# Nanobody edits against a MoaD/ThiS family protein

The target is a MoaD/ThiS family protein from Candidatus Verstraetearchaeota.

Target sequence: MRVKVSYLSILRDATGVKEEEIQLEEGSTVEDLIGFLIEKYGEKVRRLLTDSEIEQGIMITLDGVLLSKADMKNPISDGSEVLIGLPPFGG

Starting nanobody sequence: QVQLQESGGGLVQAGGSLRLSCAASGRTSSIRSMGWFRQAPGKEREFVATVFKIANAMVYADFVKGRFTLSRDNAKNMVYLQMNSLKPEDTAVYYCGAKTGYGRYDDPDAYGYWGQGTQVTVSS

Here is the predicted structure of the unmutated complex.
């Protein structure tokens, strides 16, 4: 399945792109996507996407819906759009 | 440890195709991604493509997008690279690499294990 990921602010700097299309196997979750991004981009992205950073203000939306920590096991659908980054107001 | 063995290289004419294979053995559970780099004489190893264990995610270098396709057989610990529309500039030794740490996907220093390489030669 194909997923579009868009990056805000510090995530753009860490990945070097503003968006990308990612091919994942069917049944992949948001947690799987985050794990993959950490492994793709290495330490810069790993530091930004730890559990503590997600709790402290990294925003993740799936198809326009803001996700909480409890939603990380939500499945991703083919053609979904994910947005990741720091919101401009922190928090 | 991890051992990697490439195969499938050879001489082809421009526009032709080859399929590279990489077999992994040993402690393969530690592999985070397995992929391909290439090296032409006098140049550094260049990222080509890799497949991750997580979600079977696949990443390609911009210059090979659309021409090369990865596939994976998890039961056999095999990764394949189907190379189509080959050009003389694709001539290189192709190395299979296994990434076991948290380095960037396109940095050869992030790959702890390598095969001995397989030669791909594309004649005009």
């Amino acid at each position: 399945m194909r997923v579009k990921v868009s990056y805000l602010s510090i995530l753009r700097d860490a990945t070097g792109v503003k968006e990308e299309e990612i091919q994942l196997e069917e049944g992949s979750t948001v947690e799987d996507l985050i794990g993959f991004l950490i492994e793709k981009y290495g330490e810069k992205v790993r530091r930004l996407l730890t559990d503590s950073e997600i709790e402290q203000g990294i925003m993740i939306t799936l198809d326009g819906v803001l996700l909480s920590k409890a939603d990380m096991k939500n499945p991703i659908s083919d053609g979904s759009e994910v947005l990741i980054g720091l919101p401009p107001f922190g928090g | 440890q991890v051992q990697l063995q490439e195969s499938g290289g050879g001489l082809v004419q421009a526009g032709g195709s080859l399929r590279l294979s990489c077999a992994a053995s040993g402690r393969t559970s530690s592999i985070r991604s397995m992929g391909w780099f290439r090296q032409a004489p006098g140049k550094e190893r260049e990222f080509v493509a890799t497949v991750f264990k997580i979600a079977n995610a696949m990443v390609y270098a911009d210059f090979v997008k659309g021409r090369f396709t990865l596939s994976r057989d998890n039961a056999k610990n095999m990764v394949y690279l189907q190379m189509n529309s080959l050009k003389p500039e694709d001539t290189a030794v192709y190395y299979c690499g296994a990434k076991t740490g948290y380095g960037r996907y396109d940095d050869p220093d992030a790959y702890g294990y390598w095969g001995q390489g397989t030669q791909v030669t594309v004649s005009s």

Every structure and binding outcome here is computed, not measured.

## Design 1: F52L, A55L, G103F

The predicted verdict on F52L, A55L and G103F is strongly detrimental compared with the template, the best design so far (here the starting nanobody). In the template's CDR2, F52 rests against target F36, E39 and K40, while A55 touches target L24 and forms a backbone hydrogen bond with E25. In CDR3, G103 only grazes the target. The variant has no reliable pose, so lost aromatic packing is just one possible cause.

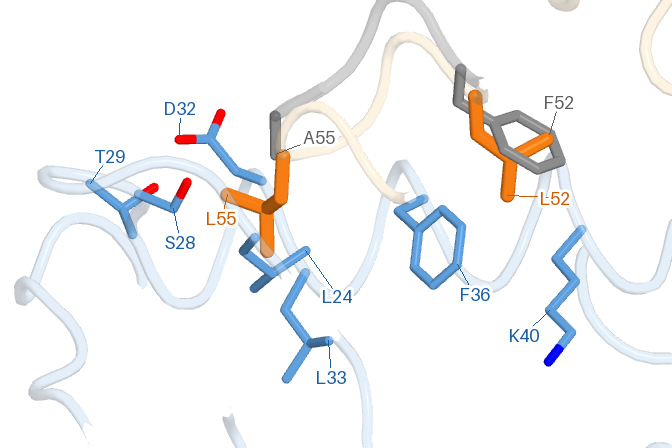
A55L and F52L overlaid on the template's pose, with old side chains gray, new ones orange and target residues, including L24, F36 and K40, blue. The close-ups each come from a single predicted structure, whose polar contacts are dashed; the text goes by what most predictions agree on, which may be fewer bonds.

## Design 2: R32N, V59F

Following R32N and V59F, the complex is predicted to be far less stable. Asparagine cannot keep the salt bridge from R32, in CDR1, to target E39, and phenylalanine may be too large where binder V59 meets target F36 and K40. No dependable pose is available to test either idea, and the template stays.

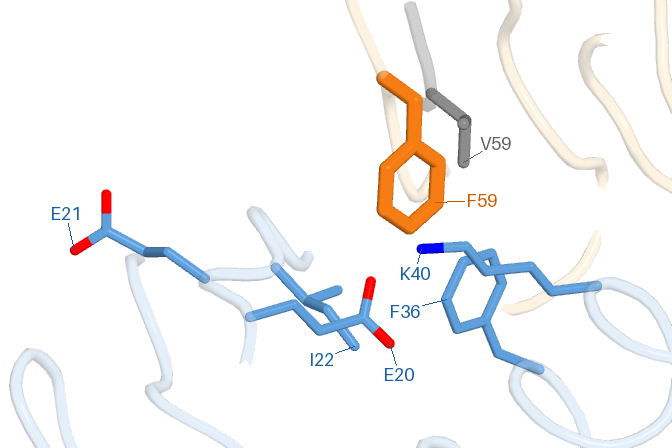
V59F beside target I22, F36 and K40.

## Design 3: Y102I, G103Y, R104G

Y102I, G103Y and R104G may make the binder more potent than the template, according to the prediction. Binder Y102 lay against target I38 and R46; now Y103 covers target I38 and G42, while I102 leans on target E39. Binder position 104 gives up target Y41.

Elsewhere, binder R32 loses its packing on target E39, binder K99 its hydrogen bond to that residue, and binder F52 its contact with target K40. The rearranged CDR3 may fit the helix well enough to offset these losses, but no edit is isolated. All three carry forward in the new template.

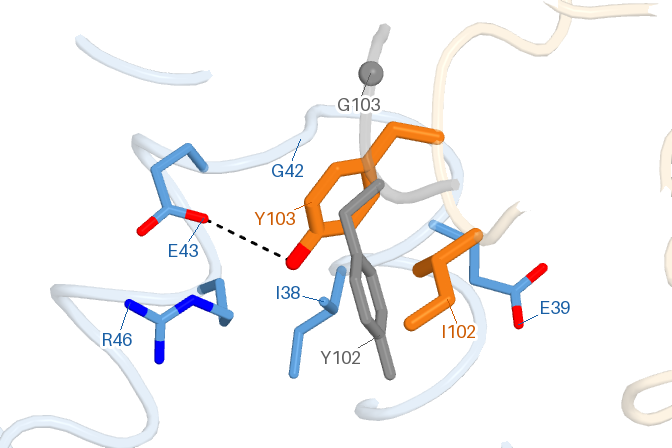
G103Y and Y102I beside target I38, E39, G42 and R46.

## Design 4: I54V, G104R, Y105W

The I54V, G104R, Y105W variant shows much poorer predicted binding. Binder I54 spans target D32, G35, F36 and E39, whereas the shorter valine reaches only G35 and F36. Binder R104 finds no lasting partner, and W105 keeps the contact with target K40. CDR3 gains contacts with target E39, Y41 and G42 but lets go of I38. Reduced hydrophobic packing may outweigh those gains, and the edits are dropped.

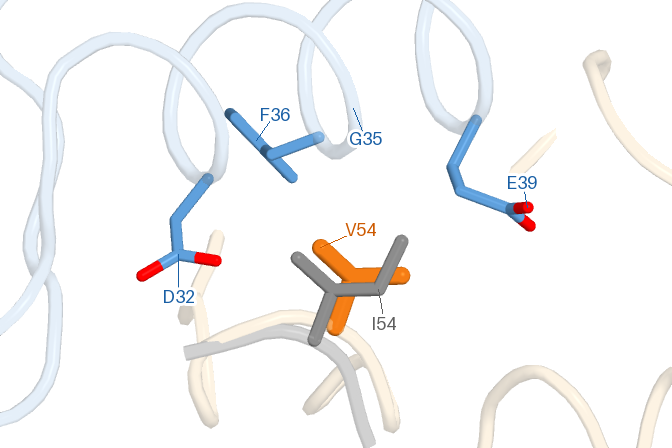
I54V beside target D32, G35, F36 and E39.

## Design 5: R32Y, F52L

R32Y and F52L are computed to be highly detrimental. Tyrosine removes the charge that pairs with target E39, and leucine removes the ring lying against target F36 and E39. Either loss could matter, but the variant cannot be placed with confidence.

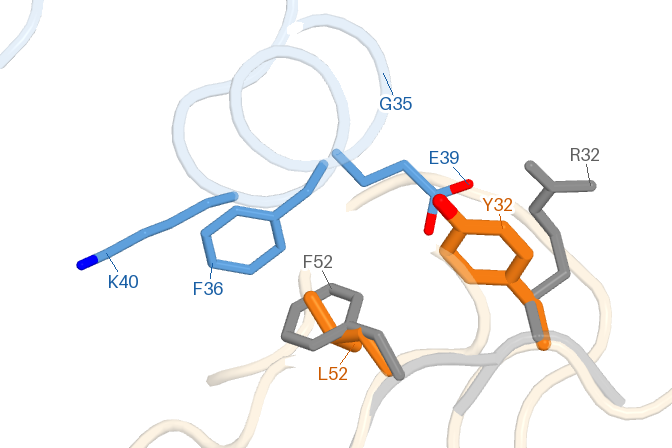
F52L and R32Y overlaid on the template's pose, near target F36 and E39.

## Design 6: R32K, K53R, I102Y

With R32K, K53R and I102Y, the modelled complex is much less stable. In the template, R32 and I102 both engage target E39, while K53 has no steady partner. The edits preserve charge, so the bulkier tyrosine is a suspect, although the starting nanobody has it in a different loop sequence. The pose is uncertain and the cause unresolved.

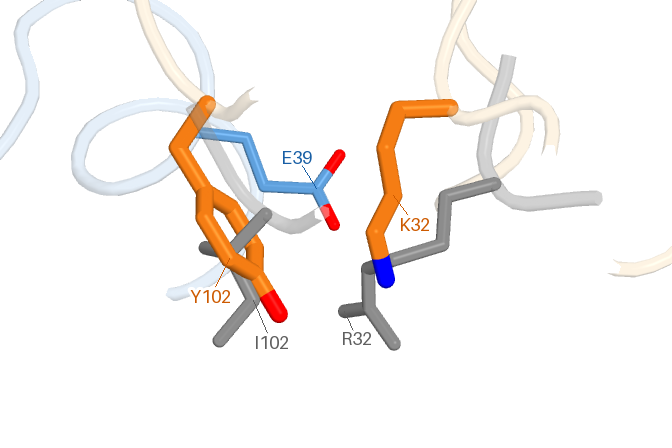
I102Y and R32K beside target E39.

## Design 7: A57V, V59M, Y103H

A57V, V59M and Y103H are expected to leave the binder far less potent than the template. Binder A57 and V59 both touch target F36, where larger side chains may crowd the ring. Histidine also offers less nonpolar surface than tyrosine to target I38 and G42. No trustworthy pose confirms either effect.

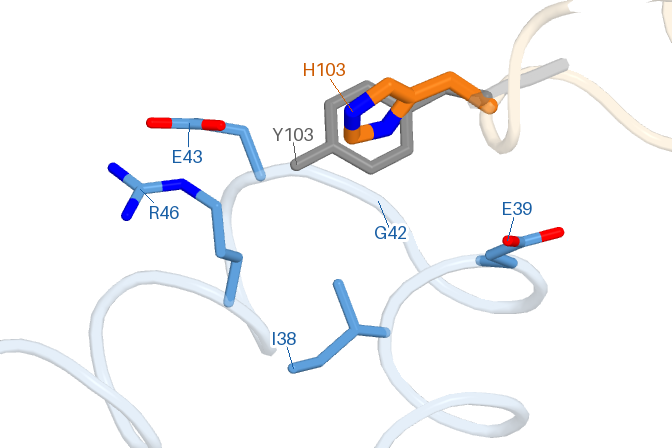
Y103H overlaid on the template's pose, near target I38 and G42.

## Design 8: I54K, A55G, A57V

The I54K, A55G, A57V variant shows far weaker computed binding and no settled pose. Lysine puts a charge where isoleucine lies across the target helix, plausibly a poor trade despite the acidic D32 and E39 there. Glycine removes the methyl group near target L24, and valine adds bulk beside target F36.

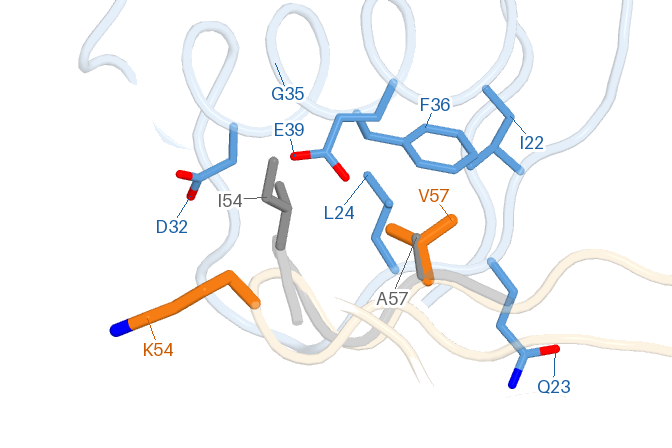
I54K and A57V overlaid on the template's pose, near target D32, F36 and E39.

## Design 9: A57R, I102K

For A57R and I102K, the predicted verdict is severely detrimental. Arginine brings a long, charged side chain to a small nonpolar contact with target F36. Lysine could in principle pair with target E39, which binder I102 touches, but no credible pose supports that pairing.

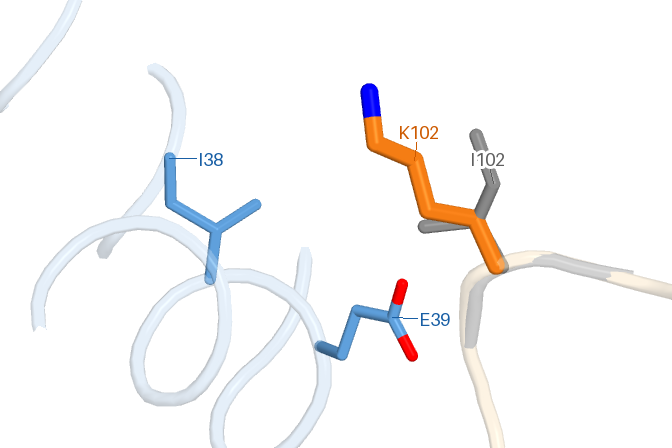
I102K overlaid on the template's pose, near target I38 and E39.

## Design 10: I54Y, A57M

After I54Y and A57M, the predicted stability of the complex falls sharply. Both binder positions contact target F36 in the template, and both side chains grow. Overfilling that site is a reasonable inference, though the variant's placement is unclear.

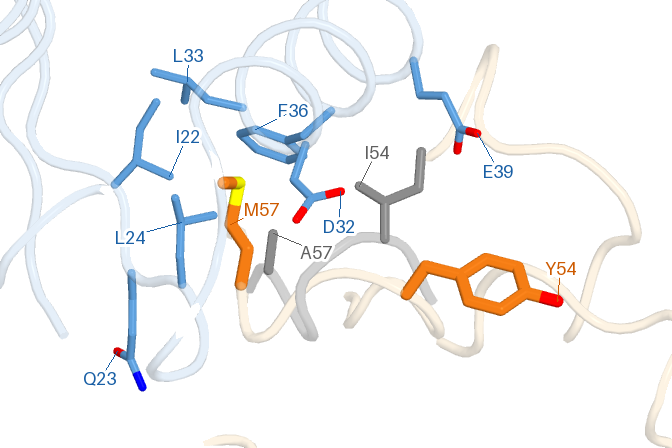
I54Y and A57M overlaid on the template's pose, near target L24, D32 and F36.

## Design 11: A55V, Y103G

A55V and Y103G may render the binder much less potent, as modelled. Branched valine could disturb the backbone hydrogen bond between binder position 55 and target E25, while glycine removes the ring covering target I38 and G42. Without a reliable pose, the contacts cannot separate these effects.

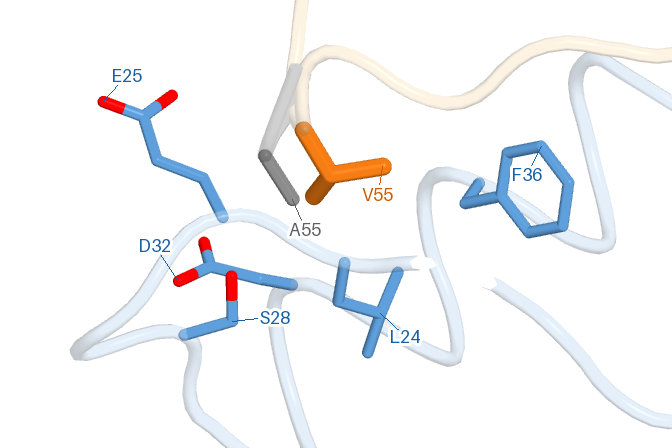
A55V beside target L24, E25 and S28.

## Design 12: A57L, G104S

The A57L, G104S variant shows much poorer modelled binding, with no convincing pose. Leucine may not fit where binder A57 meets target F36. Binder G104 has no steady target contact, but serine could still alter the shape of the loop.

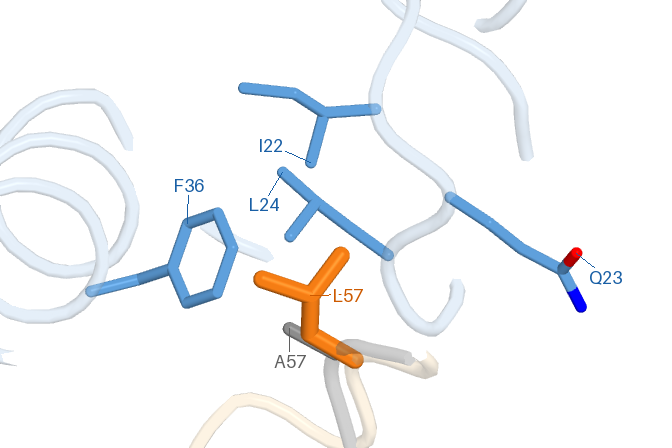
A57L overlaid on the template's pose, near target I22, L24 and F36.

## Design 13: V59A, Y103Q

The computed verdict on V59A and Y103Q is strongly detrimental. Alanine no longer holds target F36 and K40, and glutamine keeps target G42 but loses I38. Binder I54 also slips away from target D32. Thinner packing in both loops probably contributes to the decline.

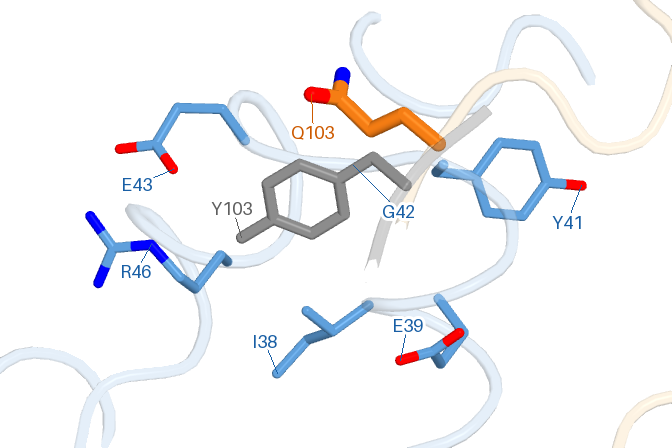
Y103Q beside target I38, G42 and R46.

## Design 14: F52N, N56R, I102F

Following F52N, N56R and I102F, the complex is expected to be far less stable. A small polar group replaces the binder's ring against target F36. Arginine might suit target E25, which binder N56 touches, while phenylalanine adds bulk near target E39. Lost aromatic packing is a plausible cause, but the new contacts cannot be resolved.

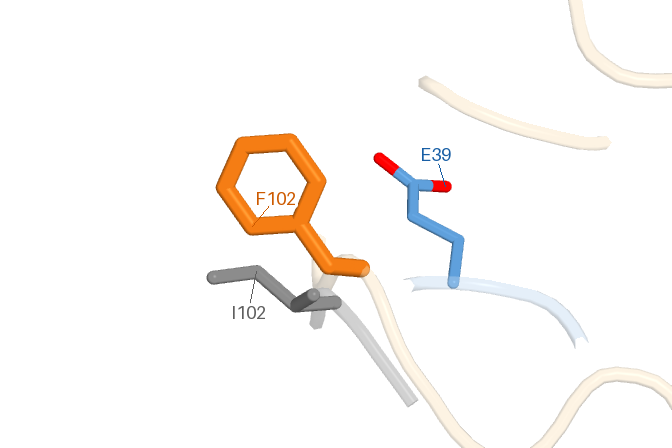
I102F overlaid on the template's pose, near target E39.

## Design 15: R32K, A57S, Y103L

R32K, A57S and Y103L are predicted to make the binder far less potent. Lysine retains the charge facing target E39, serine sets a hydroxyl beside target F36, and leucine replaces the ring on target I38 and G42. The pose is too uncertain to assign a cause.

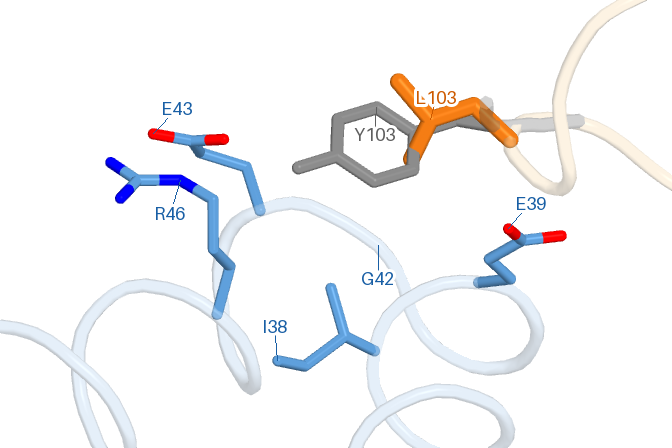
Y103L overlaid on the template's pose, near target I38 and G42.

## Design 16: R32N, G104K

The R32N, G104K variant shows far poorer predicted binding. Binder N32 touches target E39 but cannot form the salt bridge, and K104, like the glycine before it, has no lasting contact. Binder F52 regains target K40, yet binder Y103 leaves target I38 and G42. The missing charge pair and looser CDR3 may both contribute.

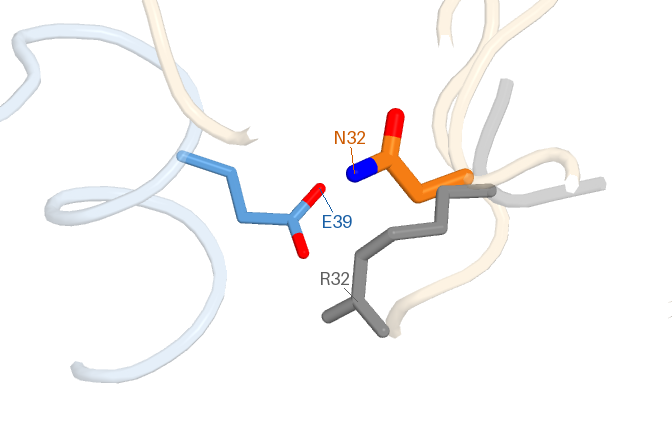
R32N beside target E39.

## Design 17: A57E, V59M, K99N

A57E, V59M and K99N come out as highly detrimental in the prediction. Glutamate places a charge by the hydrophobic target F36, and methionine lengthens the side chain facing target F36 and K40. Binder K99 only brushes target E39, so the CDR2 edits seem likelier causes, though no firm pose shows this. Design 3 remains the template.

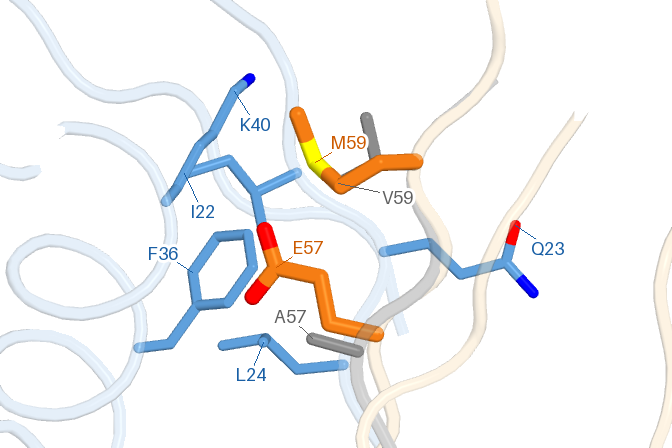
A57E and V59M overlaid on the template's pose, near target F36 and K40.

## Design 18: R32K, Y103G

Following R32K and Y103G, the complex is predicted to be more stable. Binder K32 keeps the salt bridge to target E39 and also packs against it. Binder G103 trades the tyrosine's contacts with target I38 and G42 for a backbone hydrogen bond to E39. Binder I102 gains target G42 and R46, and binder F52 regains target K40.

Removing the ring may let CDR3 settle closer to the helix. Each edit also appears in poorer designs with other partners, so neither earns the credit alone. Both carry forward.

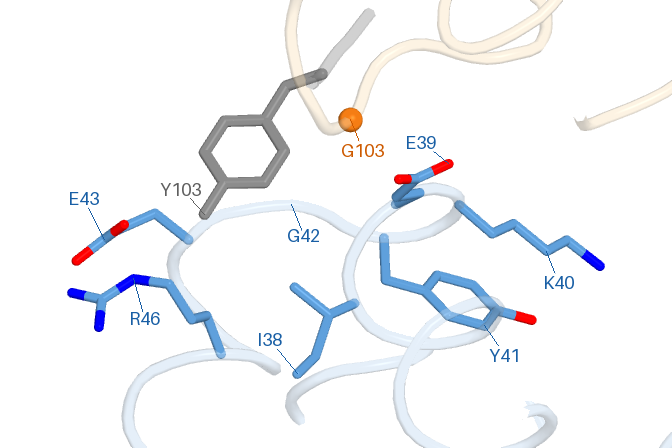
Y103G beside target I38, E39, G42 and R46.

## The resulting design

Design 18 is the best overall, with better predicted binding than the start and a moderately confident interface. Its net edits are R32K, Y102I and R104G, since position 103 returns to glycine.

Final sequence: QVQLQESGGGLVQAGGSLRLSCAASGRTSSIKSMGWFRQAPGKEREFVATVFKIANAMVYADFVKGRFTLSRDNAKNMVYLQMNSLKPEDTAVYYCGAKTGIGGYDDPDAYGYWGQGTQVTVSS

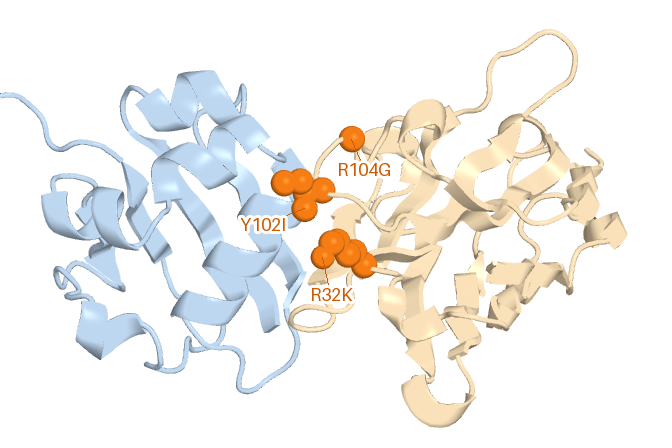
The final complex, with the target pale blue, the binder pale orange and side chains that differ from the start as orange spheres.

## What this target wants from a binder

The predictions favor close nonpolar packing around target F36, supplied by CDR2: aromatic F52, branched I54 and V59, and small A57. Beside that patch, binder A55 and M58 form backbone hydrogen bonds with target E25 and Q23, respectively.

At target E39, they favor a positive side chain at binder position 32: lysine in the best design, arginine in earlier templates. In CDR3, the preferred combination has I102 lying along target I38, E39, G42 and R46, G103 bonding to the target backbone, and Y105 resting on target K40. Binder position 104 needs no direct contact.

The predictions argue against neutralizing binder position 32, removing the ring at 52, resizing 54, 55 or 59, and putting bulk or polarity at 57. Because every design combines edits, these preferences for single positions remain inferences.